Student: The target is the Rieske iron-sulfur subunit of the cytochrome bc1 complex from Actinomycetes, and the binder is a nanobody.

The target sequence is: MSLTRRNTLTGAAAIGAGVPLLAACGSSGSGGSASEPTAKAGQDLGPASDVPVGGGTIYADQKIVVTQPQQGEFKGFSAVCTHQGCLVATVADGTINCTCHGSKFSIDDGSVVNGPATSPLGTVAVADKSGQITTT

The starting nanobody is: QVQLVESGGGMVQPGGSLRLSCAASGFTFSDSDLSWVRRAPGKGPEWVSTIDGDDGTTNYADSVKGRFTISRDNAKNTLYLQMNSLKPEDTALYYCAAWEFRAGKQHWGQGTQVTVSS

Predicted structure:
Amino acid sequence: MSLTRRNTLTGAAAIGAGVPLLAACGSSGSGGSASEPTAKAGQDLGPASDVPVGGGTIYADQKIVVTQPQQGEFKGFSAVCTHQGCLVATVADGTINCTCHGSKFSIDDGSVVNGPATSPLGTVAVADKSGQITTT
Amino acid sequence: QVQLVESGGGMVQPGGSLRLSCAASGFTFSDSDLSWVRRAPGKGPEWVSTIDGDDGTTNYADSVKGRFTISRDNAKNTLYLQMNSLKPEDTALYYCAAWEFRAGKQHWGQGTQVTVSS
């Protein structure tokens, strides 16, 4: 279904707007179809040594990015970009970067450094438990 | 089999122009958001530009605005990057990338080298 085609203009009824009426409760928002992180508390993501100081590591399967802004300080964020639901692709130069549209987020708090995203990344509680980064 | 194959790279003098192409197959190209990402020597990856699949909206990194133009031809499954007024700082390996929004899948090419030097 194309949102930009001319024949969608006469569909004042939203029934055919590219979403199943009954199954698509959140269809009006556009964009973001990638699911949010679903990691359970207590999930082991990997060794703390895999997370660079001043940087971070993306756990694509869990849709989590873990950053280490200062040595020994670990922070977790959703890897789902708040613009349209792409997964973030890199962590470099103090930012978490989405290469779909160029959004950037701070490794410190997930706040937007550069749009088109306008909302910070969701947070995911993590801790270093005996050298392993674990969700809490 | 998903493929993204970049071409059109090469050596050019400062102020010159190049047009990159990315031939795509094995996924739903017309529904995908398409991007160029570059990696300069000794630098991390840098997003360059994206063209949306749903409405064709284009966006550019500040460093290339006014000099680069992204476009797509859905009939040919091809993404383009017109690069004008090239600078030595544009020297990088340029990757084509695709985001299949509905499938939640991202695809990458192997890159094409652009070198801007006198």
């Amino acid at each position: 279904m194309s949102l930009t085609r001319r024949n969608t203009l006469t569909g004042a009824a939203a029934i055919g707007a590219g979403v199943p009426l009954l199954a698509a409760c959140g269809s009006s928002g556009s964009g973001g179809s990638a699911s949010e992180p679903t990691a359970k508390a207590g999930q082991d993501l990997g060794p703390a040594s895999d997370v660079p100081v001043g940087g971070g590591t993306i756990y694509a399967d869990q849709k989590i990015v873990v950053t280490q802004p200062q040595q020994g300080e670990f922070k977790g964020f959703s890897a789902v970009c708040t613009h349209q639901g792409c997964l973030v692709a890199t962590v470099a130069d103090g930012t978490i970067n989405c290469t779909c549209h160029g959004s950037k987020f701070s490794i410190d708090d997930g706040s937007v450094v550069n749009g088109p995203a306008t909302s910070p990344l969701g947070t995911v509680a993590v801790a270093d438990k005996s050298g392993q980064i674990t969700t809490t | 089999q998903v493929q993204l194959v970049e071409s059109g790279g090469g050596m050019v003098q400062p102020g010159g122009s190049l047009r990159l192409s990315c031939a795509a197959s094995g996924f739903t190209f017309s529904d995908s958001d398409l991007s160029w990402v570059r990696r300069a020597p000794g630098k991390g990856p840098e997003w360059v530009s994206t063209i949306d699949g749903d409405d064709g909206t284009t966006n550019y990194a500040d460093s290339v605005k006014g000099r680069f133009t992204i476009s797509r031809d859905n009939a040919k499954n091809t993404l383009y990057l017109q690069m004008n007024s090239l600078k030595p700082e544009d020297t990088a390996l340029y990757y084509c990338a695709a985001w299949e929004f509905r499938a939640g899948k991202q695809h990458w090419g192997q890159g094409t080298q652009v070198t801007v030097s006198s």

Where do they meet?

Tutor: All structures and binding effects here are computed, not measured. Numbering runs sequentially along each chain, with no antibody scheme. The site includes target loop residues Q84, G85, C86, T99, C100 and H101, and strand residues T90 and G102.

The binder's S35 and T50 hydrogen-bond to the backbone of target C100, and its D33 to target H101. From its framework, V37 rests against target T99, P45 against T90, and W47 against T99, H101 and G102. Its CDR3 covers target Q84 to C86 and C100.

Student: In CDR3, binder F101 lies against target Q84. Is F101->N a predicted upgrade over the parent sequence, the best design so far?

Tutor: No, it's a downgrade. No reliable bound arrangement emerges. Asparagine is small and polar, and probably cannot replace the broad face the ring offers Q84.

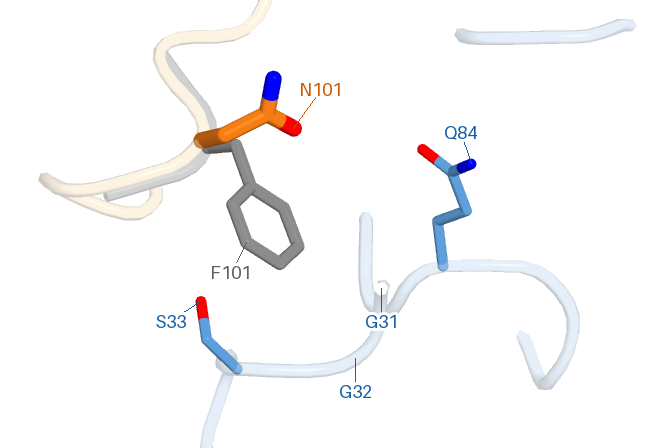
Binder F101->N near target G31, G32, S33 and Q84, with the old side chain gray, the new one orange and target residues blue. In every panel, a dashed line is a polar contact in that particular model; only those that persist from model to model count as bonds in the text.

Student: Binder R102, also in CDR3, has no consistent target contact. Does R102->E leave binding intact?

Tutor: No, it impairs predicted binding, and the nanobody's placement becomes uncertain. The change reverses a charge, but no lost contact explains the result.

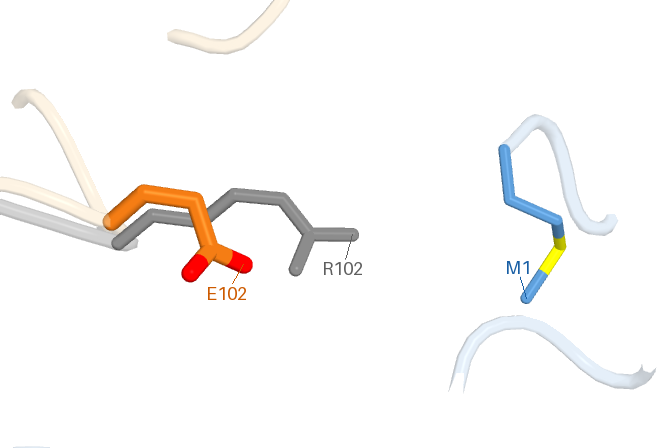
Binder R102->E, shown with target M1.

Student: Back at the binder's ring against target Q84, which better describes the F101->L variant: stronger than the parent sequence, or weaker?

Tutor: Weaker, by prediction, with no dependable fit to inspect. Leucine is still hydrophobic, which suggests that the ring's size or flatness matters too.

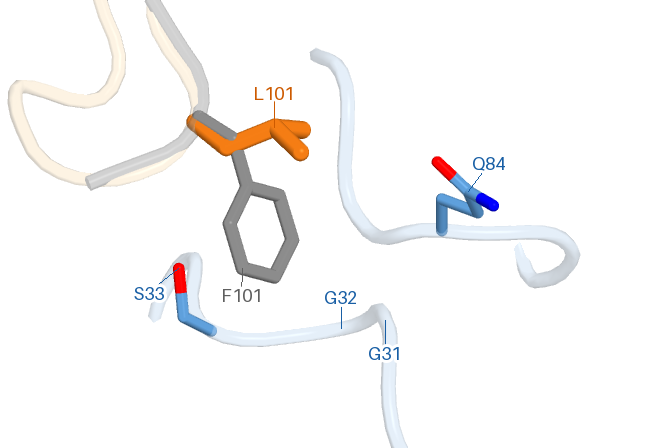
Binder F101->L beside target Q84 and G31 to S33.

Student: Binder G104 in CDR3 makes no lasting contact. Does G104->Q raise, lower or preserve binding?

Tutor: It raises predicted binding, so the change is carried forward. The nanobody repositions, and Q104 grazes target S27, S28, Q84 and G85. Glutamine may supply polar reach that glycine lacks, or make the loop less floppy.

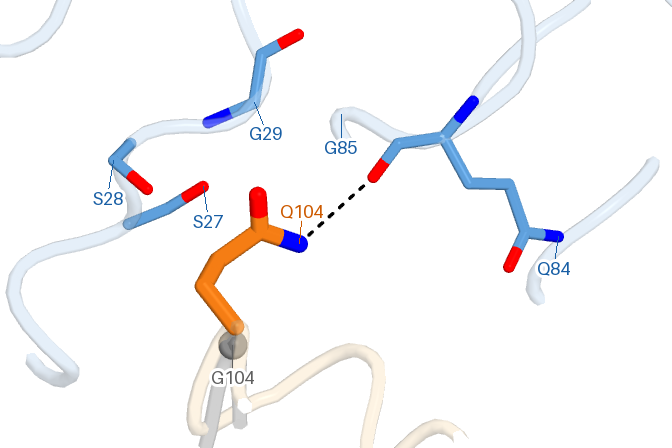
Binder G104->Q with target S27, S28, G29, Q84 and G85.

Student: Binder S32 in CDR1 has no regular partner on the target. Is the S32->A version a better binder than the parent sequence?

Tutor: Yes, it's predicted to be better, and A32 joins Q104 in the parent sequence. The binding geometry shifts, yet alanine finds no partner either, so any benefit is presumably indirect, perhaps through the shape of CDR1.

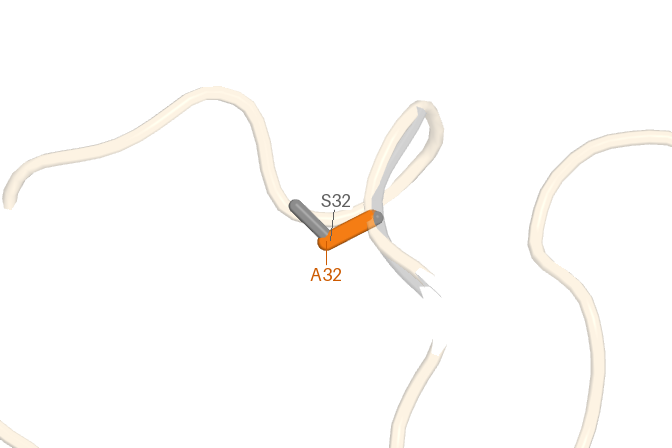
Binder S32->A, with no target residue close enough to draw.

Student: Binder W99 in CDR3 now hydrogen-bonds to target Q84 and nestles against Q84, G85, C86, C100 and H101. Is W99->F an upgrade?

Tutor: No, it's a large predicted downgrade, leaving no convincing complex. Phenylalanine is aromatic, but it is smaller and lacks the indole NH, so it probably loses both coverage and the hydrogen bond.

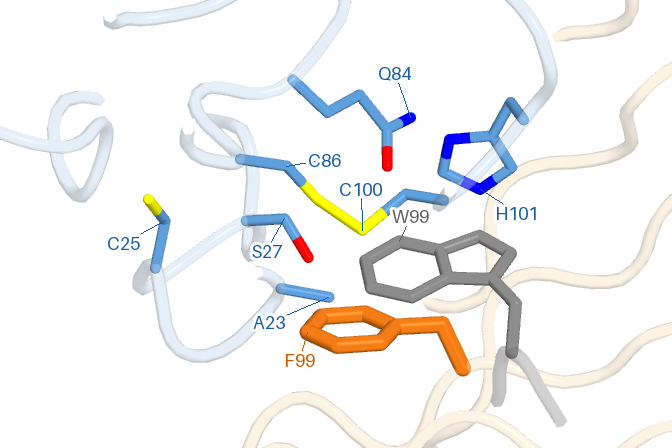
Binder W99->F among target residues including Q84, C86, C100 and H101.

Student: In the current parent sequence, binder Q104 hydrogen-bonds to the backbone of target Q84. Does Q104->E leave binding intact?

Tutor: No, it severely impairs modelled binding, and no clear placement remains. Glutamate has nearly the same shape, but is charged and cannot donate a side-chain hydrogen bond. If the partner is a backbone carbonyl, that would be a poor match.

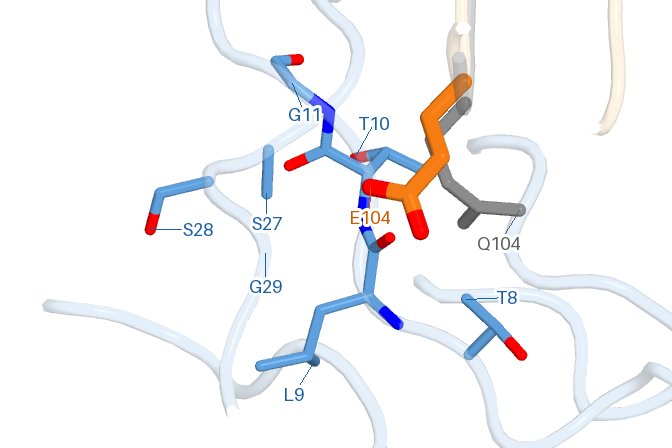
Binder Q104->E with target T8 to G11 and S27 to G29.

Student: Take binder W99 again, which spans target Q84 to C86, C100 and H101. Is the W99->Q variant a stronger binder or a weaker one?

Tutor: A far weaker one, the prediction says, with its contacts unresolved. Glutamine can donate a hydrogen bond and phenylalanine offers a ring, but neither suffices. The site seems to need the whole indole.

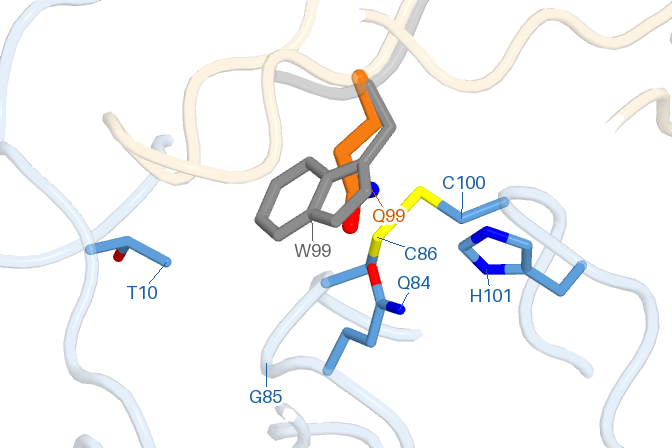
Binder W99->Q with target Q84, G85, C86, C100 and H101.

Student: Binder S35 in CDR1 hydrogen-bonds to the backbone of target C100. Tell me whether S35->V raises, lowers or preserves binding.

Tutor: It lowers predicted binding sharply, and the nanobody cannot be placed with confidence. Valine removes the hydroxyl and adds a branched group, likely costing the bond and crowding a close approach to the backbone.

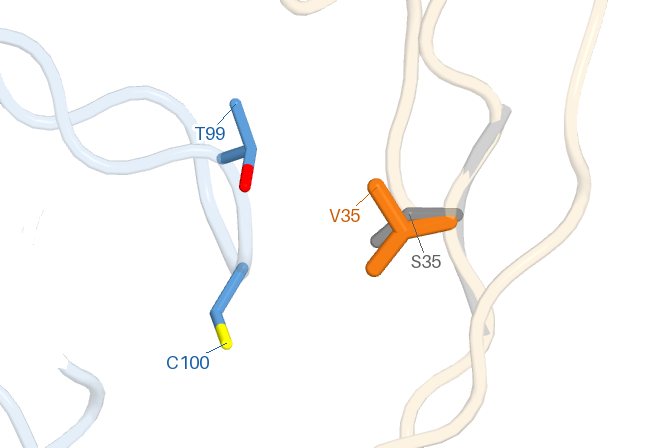
Binder S35->V beside target T99 and C100.

Student: What about an amide in place of the binder's ring on target Q84? Is the F101->Q version a better binder than the parent sequence?

Tutor: No, it's expected to be poorer. Q101 still leans on Q84 in a shifted complex, so merely reaching that residue seems insufficient. A flexible chain may pack less well than a rigid ring.

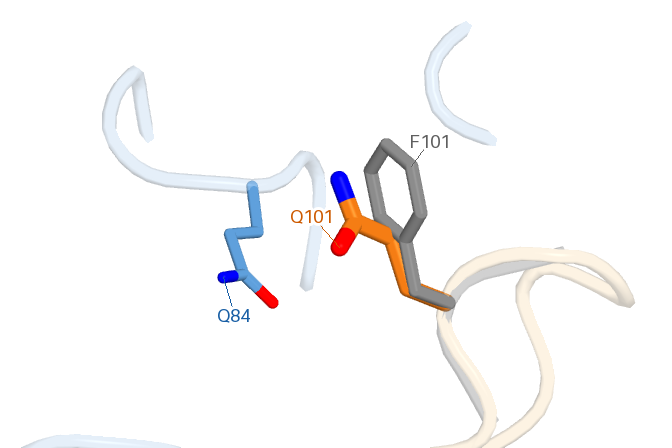
Binder F101->Q next to target Q84.

Student: Binder K105 in CDR3 has no persistent contact with the target. Is K105->E an upgrade?

Tutor: Yes, it's a predicted upgrade, and E105 is kept alongside A32 and Q104. The nanobody settles differently, though E105 gains no stable contact. The charge reversal might alter the loop's shape or longer-range electrostatics, but the contacts don't say.

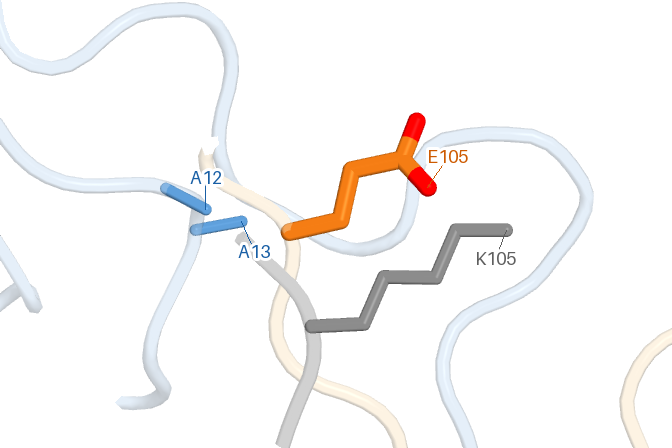
Binder K105->E, shown with target A12 and A13.

Student: With E105 beside it, binder Q104 still bonds to the backbone of target Q84. Does Q104->E leave binding intact in this setting?

Tutor: No, computed binding again suffers badly, with no trustworthy arrangement. Glutamate helps at binder position 105 and hurts at 104, which points to a local need for the amide more than a rule about overall charge.

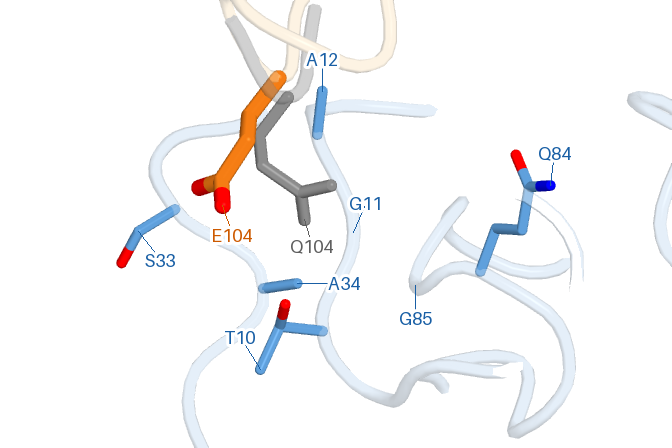
Binder Q104->E with target residues including S33, A34, Q84 and G85.

Student: Binder D52 in CDR2 only brushes target H101. Which describes the D52->E variant, stronger or weaker?

Tutor: Neither; it's predicted to bind about equally, and the parent sequence keeps D52. The complex adjusts, but E52 also just skims H101. Keeping the charge while adding a methylene apparently matters little at so light a contact.

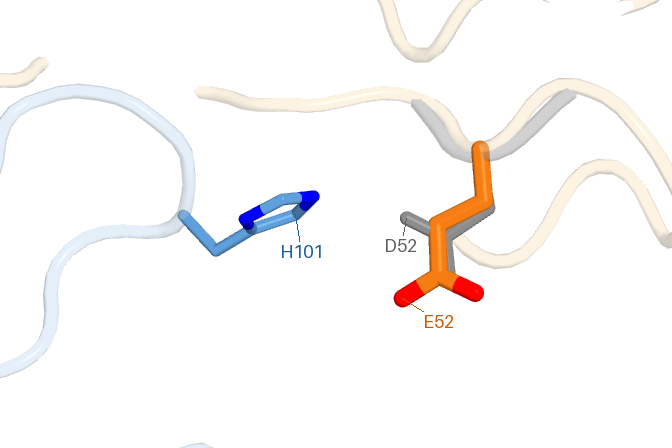
Binder D52->E next to target H101.

Student: Binder D31 in CDR1 doesn't consistently touch the target. Does D31->W raise, lower or preserve binding?

Tutor: It lowers predicted binding. The nanobody shifts, and the large ring finds nothing to rest on reliably. Trading a charge for unpartnered hydrophobic bulk may disturb the loop, though the contacts offer no explanation.

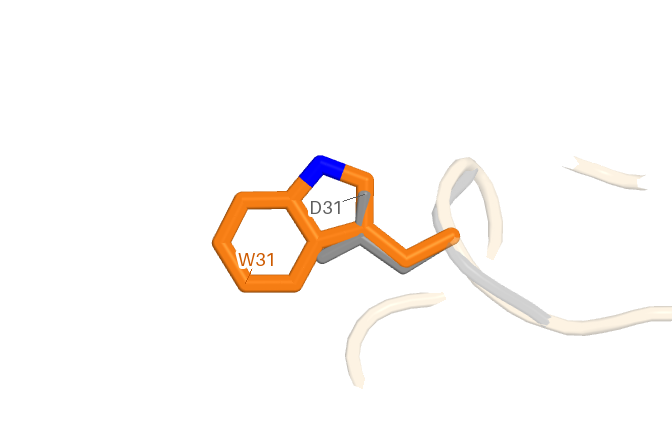
Binder D31->W, with no target residue near enough to show.

Student: Binder F101 still rests on target Q84. Is the F101->T version a better binder than the parent sequence?

Tutor: No, it's modelled as poorer, even though T101 hydrogen-bonds to Q84 in an altered fit. A new hydrogen bond must pay for displacing water, and this one probably fails to make up for the ring's packing.

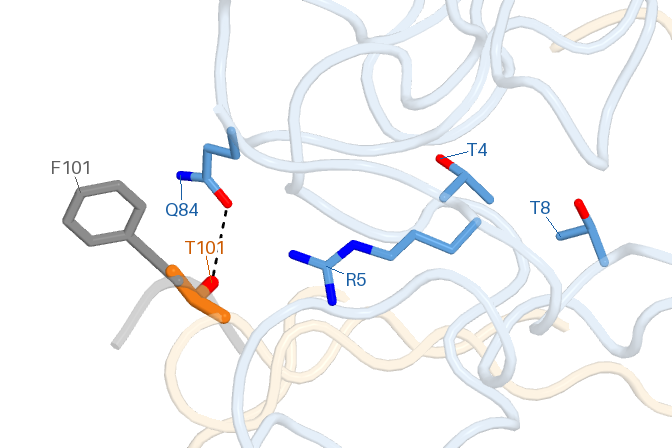
Binder F101->T with target T4, R5, T8 and Q84.

Student: Which design ranks best overall?

Tutor: The S32->A/G104->Q/K105->E variant. It is predicted to bind far better than the start, with moderate confidence in its modelled interface.

Its sequence is: QVQLVESGGGMVQPGGSLRLSCAASGFTFSDADLSWVRRAPGKGPEWVSTIDGDDGTTNYADSVKGRFTISRDNAKNTLYLQMNSLKPEDTALYYCAAWEFRAQEQHWGQGTQVTVSS

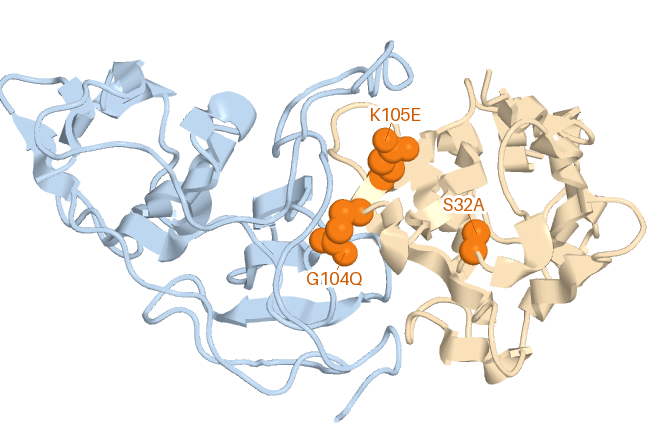
The whole final complex, with the target pale blue, the binder pale orange and the side chains of binder A32, Q104 and E105 as orange spheres.

Student: So what does this target want from a binder?

Tutor: The predictions favor aromatic packing and well-placed hydrogen bonds on the target loops around Q84 and C100. In the binder, that means tryptophan at 99 to span both loops, phenylalanine at 101 against target Q84, a neutral amide at 104 for the Q84 backbone, and a small hydroxyl at 35 for the C100 backbone.

Binder D33, V37, P45, W47 and T50 complete the interface, along with Q106 against target C100, though no variant tests them. Away from direct contact, the predictions favor alanine at binder position 32 and glutamate at 105, while 52 accepts either acidic residue.

They argue against shrinking the binder's W99, replacing F101 with leucine or a smaller polar residue, and putting valine at 35, glutamate at 102 or 104, or tryptophan at 31.